# Reshaping a nanobody against a TrmB domain protein

A lysine on one of the target's strands offers a binder two things to hold: a charged tip and a long hydrocarbon stem. The target is a bacterial transcription regulator TrmB N-terminal domain-containing protein, and the binder is a nanobody, numbered sequentially along its chain. All structures and outcomes here were computed, not measured.

Target: MNNDHAKPSMNQEIFKLGFGVETISVYLLCCGLTDQGAVISTKNLLGVWNGKPEALYEGIKILEERNILLKIISDLEDKSVYKLTDIKSWKP

Starting nanobody: QVQLQESGGGLVQAGGSLRLSCAVSGITVSTAALYWYRQAPGKQRELVAIIGNGFPPLYADSAKGRFTISRDNTKNTVYLQMDNLKPEDTAVYYCNAYRGLSDYWGQGTQVTVSS

Folding the sequences together gives this model.
Amino acid sequence: MNNDHAKPSMNQEIFKLGFGVETISVYLLCCGLTDQGAVISTKNLLGVWNGKPEALYEGIKILEERNILLKIISDLEDKSVYKLTDIKSWKP
Amino acid sequence: QVQLQESGGGLVQAGGSLRLSCAVSGITVSTAALYWYRQAPGKQRELVAIIGNGFPPLYADSAKGRFTISRDNTKNTVYLQMDNLKPEDTAVYYCNAYRGLSDYWGQGTQVTVSS
Repeated sequence: MNNDHAKPSMNQEIFKLGFGVETISVYLLCCGLTDQGAVISTKNLLGVWNGKPEALYEGIKILEERNILLKIISDLEDKSVYKLTDIKSWKP
Repeated sequence: QVQLQESGGGLVQAGGSLRLSCAVSGITVSTAALYWYRQAPGKQRELVAIIGNGFPPLYADSAKGRFTISRDNTKNTVYLQMDNLKPEDTAVYYCNAYRGLSDYWGQGTQVTVSS
């Protein structure tokens, strides 16, 4: 879906930051969720993740450290919720 | 242009109920994640509930069992049913819509719960 007032979620700069394939996959899943109007949460990501959970958690951590994901709610377990950020906020 | 307009707030006694509405124009509510936040005077804004596609709604611990988020796609409207209200629920309640990188906010509606 393309909306004149909405920014596209996926940004090609993700491929230039030196991330491994699992971290890039986490980013792309986040883009897919938000583009469909789904919530980017640890629970929703686990539901679509086909690798080991540890790799998902590490990918999320890396994306947070670079300000690519912004945590909105922290839960004690798998219910943290995130929003993707604009490229302007990313840390190279 | 996307516009979110909250309504349904007011003064209610403890133990009472209110239903908040968020009328949305400019985007289709079934294509976005919809959030209710609240902010009491002097406090940080806090998340109350979320409804998104493909997954069950999510609630803050303070709202579980008392509040229910829902949406009516024919009216392009999101609701927050608030039951068993307590004085600590007193706050301005904000509707928020999020899709892709786009983040839209309403102006808020006041809920005041008297003891």

At the start, the nanobody surrounded that lysine, Lys83, with Tyr35 and Tyr98, a hydrogen bond from Asn96 and a salt bridge from Asp103. Each round applied substitutions to the running best and was compared with it.

## Round 1: Position 101

Alanine went in place of CDR3's Leu101, which rested against target Ser9 and Leu84. The design ranked worse. Alanine only grazed target Lys7, Pro8 and Ser9, and was probably too short to cover Leu84.

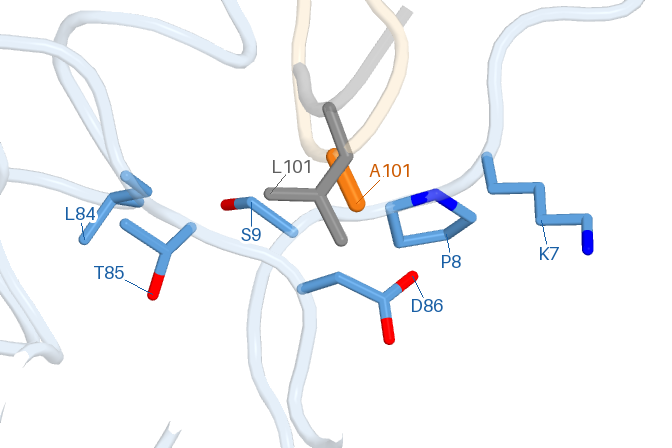
Alanine in place of Leu101 near target Ser9 and Leu84, with the old side chain gray, the new one orange and target residues blue. Here and below, any dashes link polar atoms that lie close in one sampled model; the text follows the consensus of the predictions, so the two can differ.

## Round 2: Position 100

Leucine was tried in place of CDR3's Gly100, whose backbone hydrogen-bonded to target Thr34. Predicted affinity decreased sharply, and the nanobody could not be placed reliably. The loop may need glycine's small size or backbone freedom here.

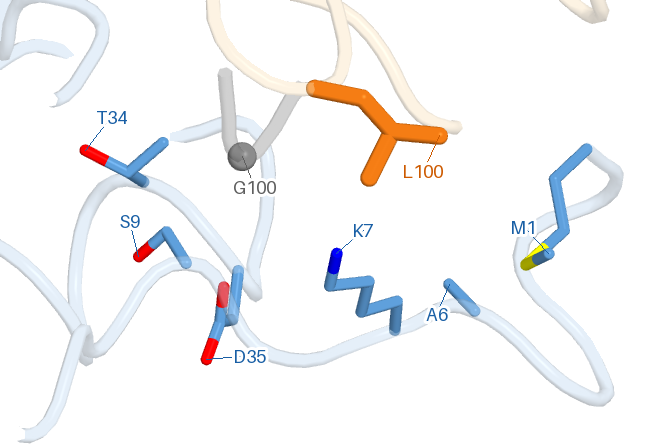
Leucine in place of Gly100, with target Thr34 and Asp35.

## Round 3: Position 33

In CDR1, serine came in place of Ala33, which brushed the target's Gly37–Val39 loop. This ranked better and became the running best. The contacts stayed equally light and leave the gain unexplained, though a small hydroxyl may suit exposed loop backbone.

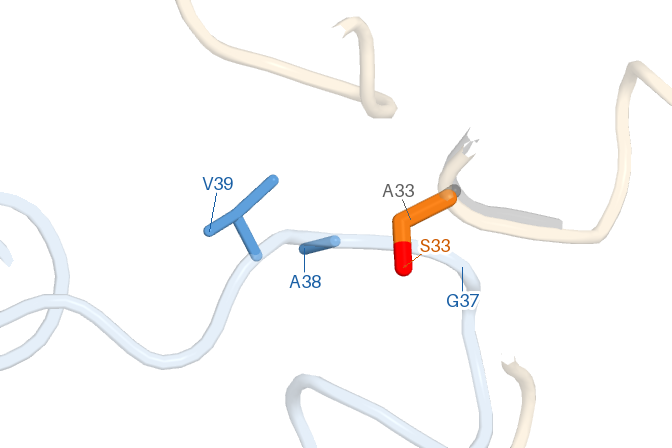
Serine in place of Ala33 beside target Gly37, Ala38 and Val39.

## Round 4: Positions 98 and 100

CDR3 received methionine in place of Tyr98 and proline in place of Gly100. The tyrosine had contacted target Thr34 and Lys83 and hydrogen-bonded to Leu84's backbone, while the glycine bonded to Thr34. The pair ranked far worse.

Both new residues found nonpolar contacts, but those hydrogen bonds vanished and binder Tyr35 left Lys83. Proline lacks a backbone NH and stiffens loops, although either substitution could be responsible.

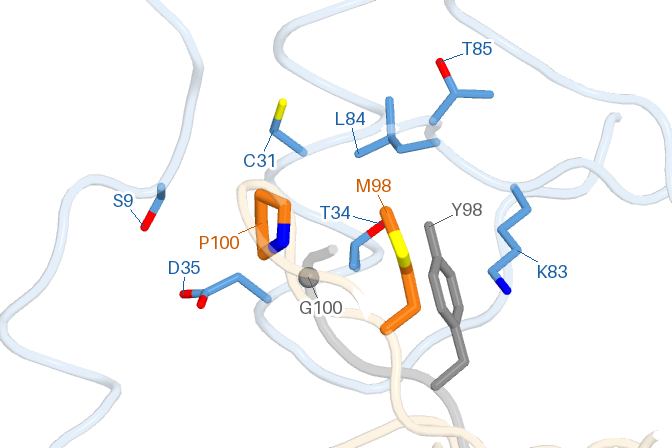
Methionine in place of Tyr98 and proline in place of Gly100, with target Thr34, Lys83 and Leu84.

## Round 5: Positions 26 and 101

Alanine in place of CDR1's Gly26, which skimmed target Asn3 and Asp4, accompanied phenylalanine in place of Leu101, the neighbor of target Ser9 and Leu84. Predicted affinity fell steeply. The ring lay along target Pro8–Asn11, away from Leu84, and the nanobody shifted. Its bulk may have been the problem, but the alanine cannot be ruled out.

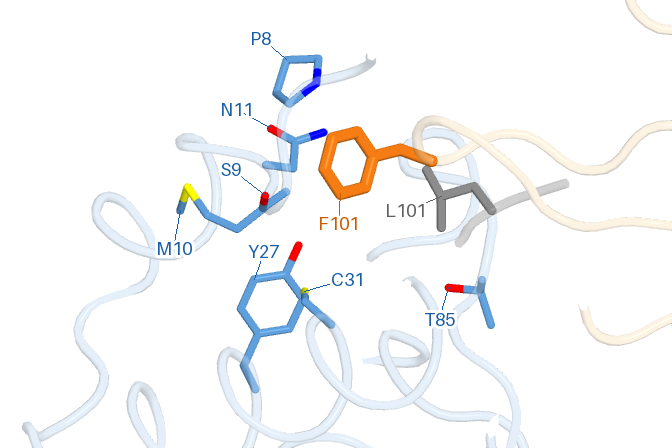
Phenylalanine in place of Leu101 near target Pro8, Ser9, Met10 and Asn11.

## Round 6: Positions 59 and 101

Proline went in place of CDR2's Tyr59, which had no stable target contact, and arginine in place of Leu101, beside target Ser9 and Leu84. The result ranked much worse. Arginine lost Leu84 and approached target Lys7, suggesting charge repulsion. Proline remained off the interface but may have strained the nanobody.

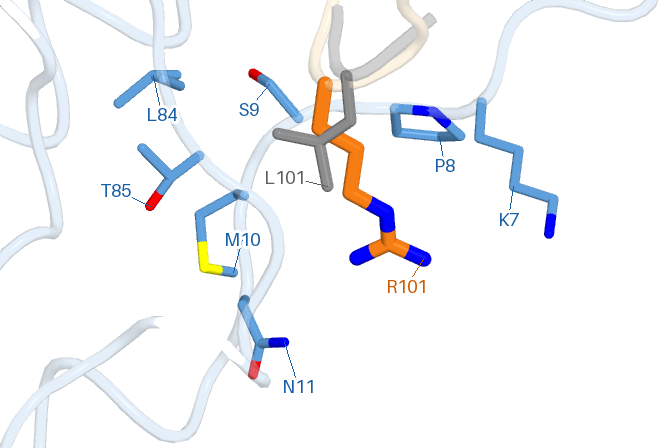
Arginine in place of Leu101, with target Lys7, Ser9 and Leu84.

## Round 7: Position 98

Phenylalanine in place of Tyr98 removed the hydroxyl from a residue that touched target Thr34 and Lys83 and hydrogen-bonded to Leu84. Predicted affinity increased, and the substitution was kept.

The ring stayed against Lys83, while the Leu84 bond and binder Gly100's bonds to Thr34 disappeared. Those losses do not explain a gain. Perhaps the hydroxyl cost more to bury than its bond repaid.

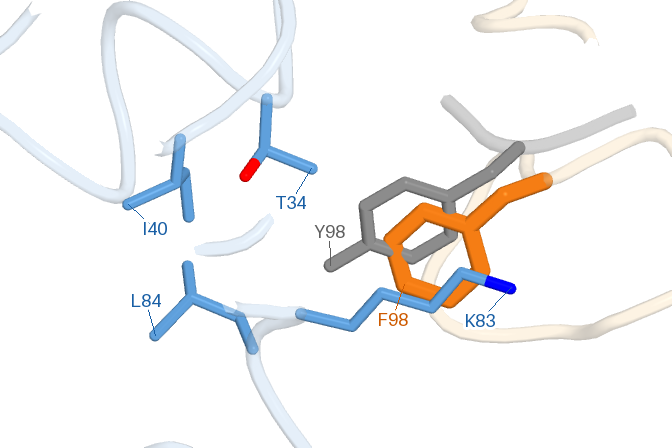
Phenylalanine in place of Tyr98 near target Thr34, Lys83 and Leu84.

## Round 8: Positions 52 and 101

Threonine in place of CDR2's Gly52, lightly touching target Gly37 and Val39, was paired with phenylalanine in place of Leu101, against target Ser9 and Leu84. The design ranked far worse and had no dependable binding geometry. Added bulk at either position could have caused crowding.

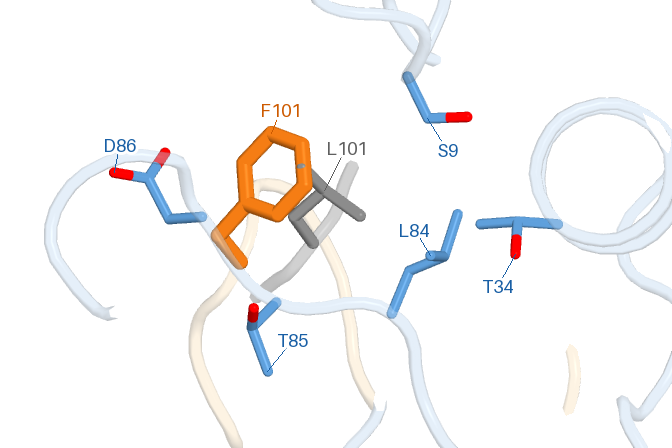
Phenylalanine in place of Leu101 near target Ser9 and Leu84, with the variant laid onto the earlier design's pose.

## Round 9: Positions 33 and 98

Threonine came in place of Ser33, at the edge of target Gly37–Val39, and tyrosine in place of Phe98, against target Lys83. Predicted affinity dropped a long way.

Threonine hydrogen-bonded to Gly37's backbone and tyrosine regained its Leu84 bond, but binder Ile50 lost target Val39. Reversing round 7 probably contributed, and threonine's extra methyl may have too.

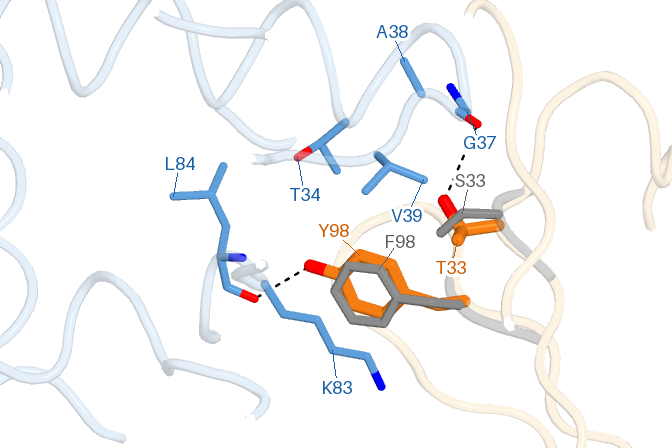
Threonine in place of Ser33 and tyrosine in place of Phe98, with target Gly37, Val39, Lys83 and Leu84.

## Round 10: Position 55

Tyrosine was put in place of CDR2's Phe55, which lay against target Leu33, Ala38 and Asn44. It ranked about the same, so phenylalanine stayed. The contacts were unchanged, suggesting that the ring did the work.

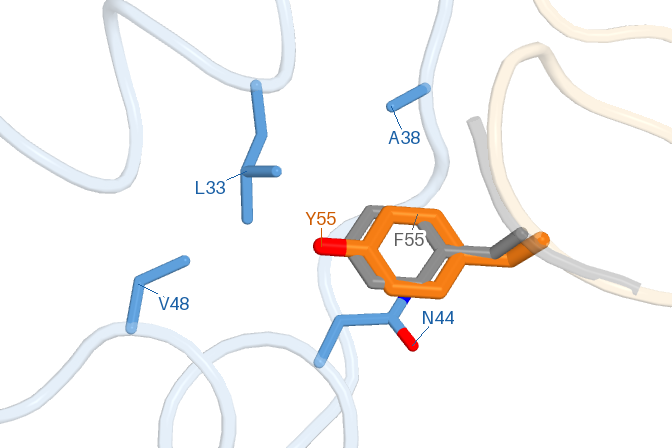
Tyrosine in place of Phe55, with target Leu33, Ala38 and Asn44.

## Round 11: Position 33

Glycine in place of Ser33 removed the side chain bordering target Gly37–Val39. A large decrease in predicted affinity followed. Only a faint contact with Gly37 remained there, although binder Gly100 regained its bonds to target Thr34. Glycine may have left a gap or loosened CDR1.

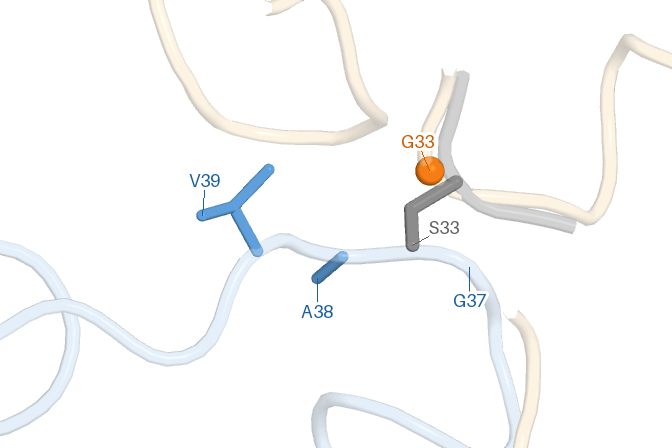
Glycine in place of Ser33 beside target Gly37, Ala38 and Val39.

## Round 12: Positions 33 and 58

Threonine in place of Ser33, next to target Gly37–Val39, came with isoleucine in place of CDR2's Leu58, which grazed target Val39 and Val81. Together they ranked worse.

Threonine bonded to the backbone of Gly37 and Ala38, and isoleucine met Val39 and Ile73. However, the nanobody shifted and its Ile50 lost both valines, which may have outweighed the additions.

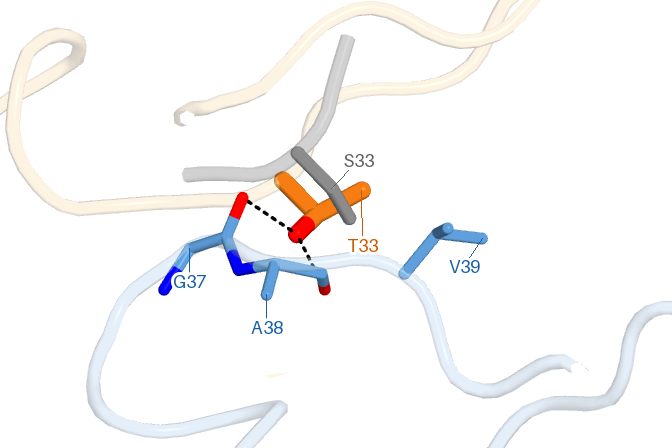
Threonine in place of Ser33, with target Gly37, Ala38 and Val39.

## Round 13: Position 59

Isoleucine went in place of Tyr59, which made no lasting target contact. Predicted affinity decreased. A glancing contact with target Leu76 hardly accounts for this, so tyrosine may support the nanobody's own structure.

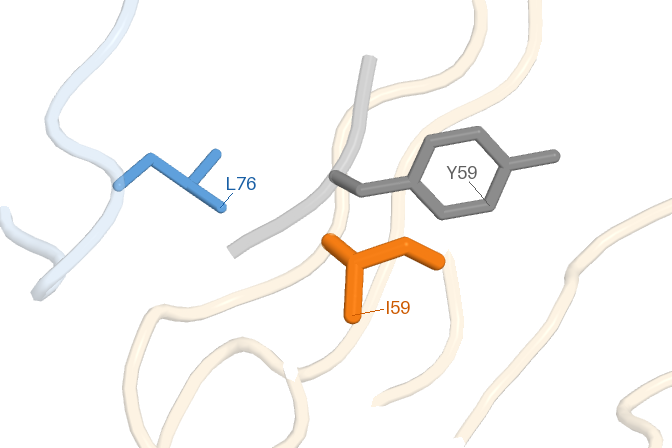
Isoleucine in place of Tyr59 near target Leu76.

## Round 14: Positions 50 and 99

CDR2 took methionine in place of Ile50, which sat against target Val39 and Val81, and CDR3 took valine in place of Arg99, against target His5 and Ala6. The combination ranked worse. Methionine kept both partners, while valine made no steady contact. Lost reach is a plausible cause, though methionine's flexibility could also matter.

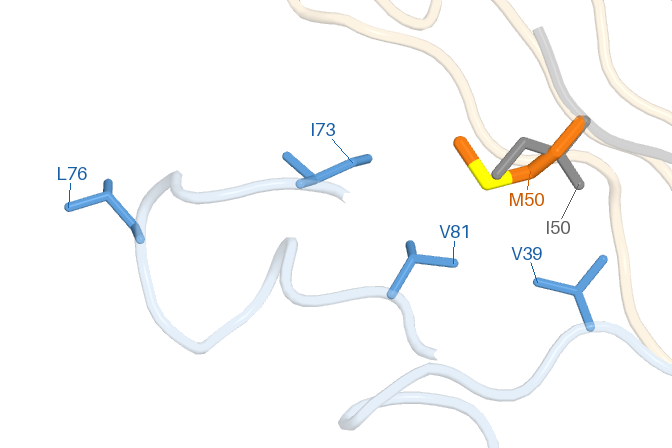
Methionine in place of Ile50, with target Val39 and Val81.

## Round 15: Positions 59 and 99

Aspartate was placed at Tyr59, off the interface, with leucine in place of Arg99, which contacted target His5 and Ala6. Predicted affinity went down. Neither new residue engaged the target steadily. Arginine's length and charge may suit this polar N-terminal stretch, but replacing Tyr59 had already hurt on its own.

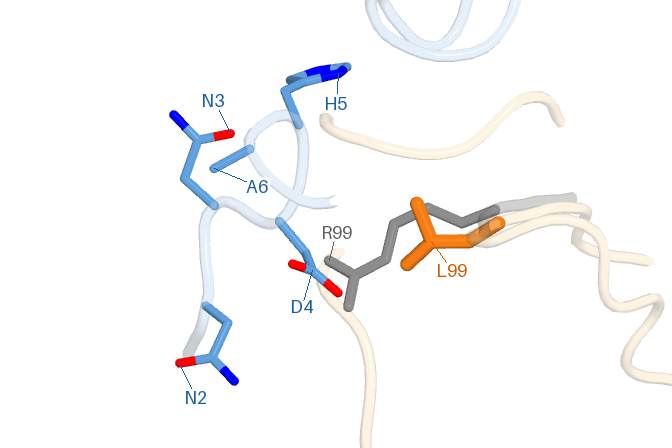
Leucine in place of Arg99 near target Asp4, His5 and Ala6.

## Round 16: Positions 31 and 53

Leucine in place of CDR1's Thr31, which brushed target Asp4 and Gly37, joined serine in place of CDR2's Asn53, which touched Gly37 and hydrogen-bonded to the backbone of Gln36 and Gly37. The design ranked better, and both were kept.

Serine preserved those bonds with less bulk, leucine skimmed target Thr34–Gly37, and binder Ile27 and Thr28 settled against Asp4. CDR1 may have seated more closely, but neither substitution was tested alone.

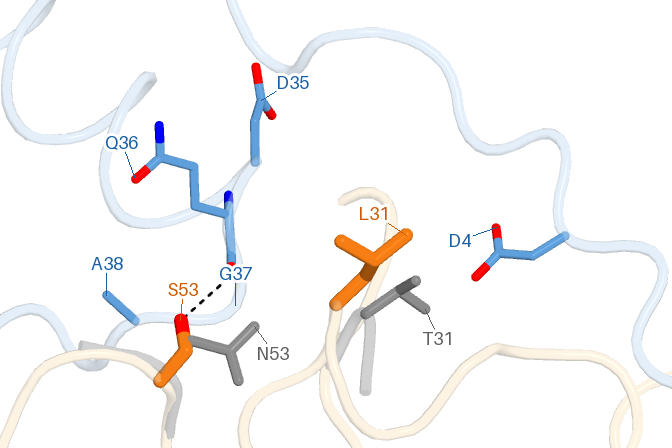
Leucine in place of Thr31 and serine in place of Asn53, with target Asp4, Gln36 and Gly37.

## The overall best and what this target wants

The best design carried Leu31, Ser33, Ser53 and Phe98. It ranked far better than the start, with a confidently predicted interface.

Final nanobody: QVQLQESGGGLVQAGGSLRLSCAVSGITVSLASLYWYRQAPGKQRELVAIIGSGFPPLYADSAKGRFTISRDNTKNTVYLQMDNLKPEDTAVYYCNAFRGLSDYWGQGTQVTVSS

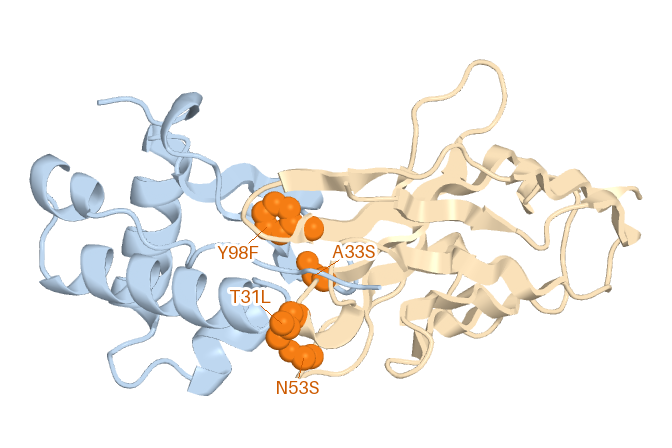
The final complex, with the target pale blue, the nanobody pale orange and side chains that differ from the start as orange spheres.

The predictions favor enclosing target Lys83 with aromatic rings at binder positions 35 and 98, preferably phenylalanine at 98, plus polar partners in Asn96 and Asp103. Aliphatic side chains suit the nonpolar patches: binder Ile50 against Val39, Leu76 and Val81, Leu58 against Leu76, and Leu101 against Leu84. Either phenylalanine or tyrosine at 55 covers target Leu33, Ala38 and Asn44.

Along the target's Gln36–Val39 loop, the models favor serine at 33 and the pairing of Ser53 with Leu31. The target's N-terminus is held by backbone hydrogen bonds from binder residues 26–28 and a salt bridge from Arg99 to Asp4.

The predictions argue against glycine at 33, leucine at 100, alanine at 101 and isoleucine at 59. Threonine at 33, phenylalanine or arginine at 101 and nonpolar replacements for Arg99 are also suspect, though tested only in pairs. Extra hydrogen bonds alone were a poor guide, since several designs gained them and still ranked worse.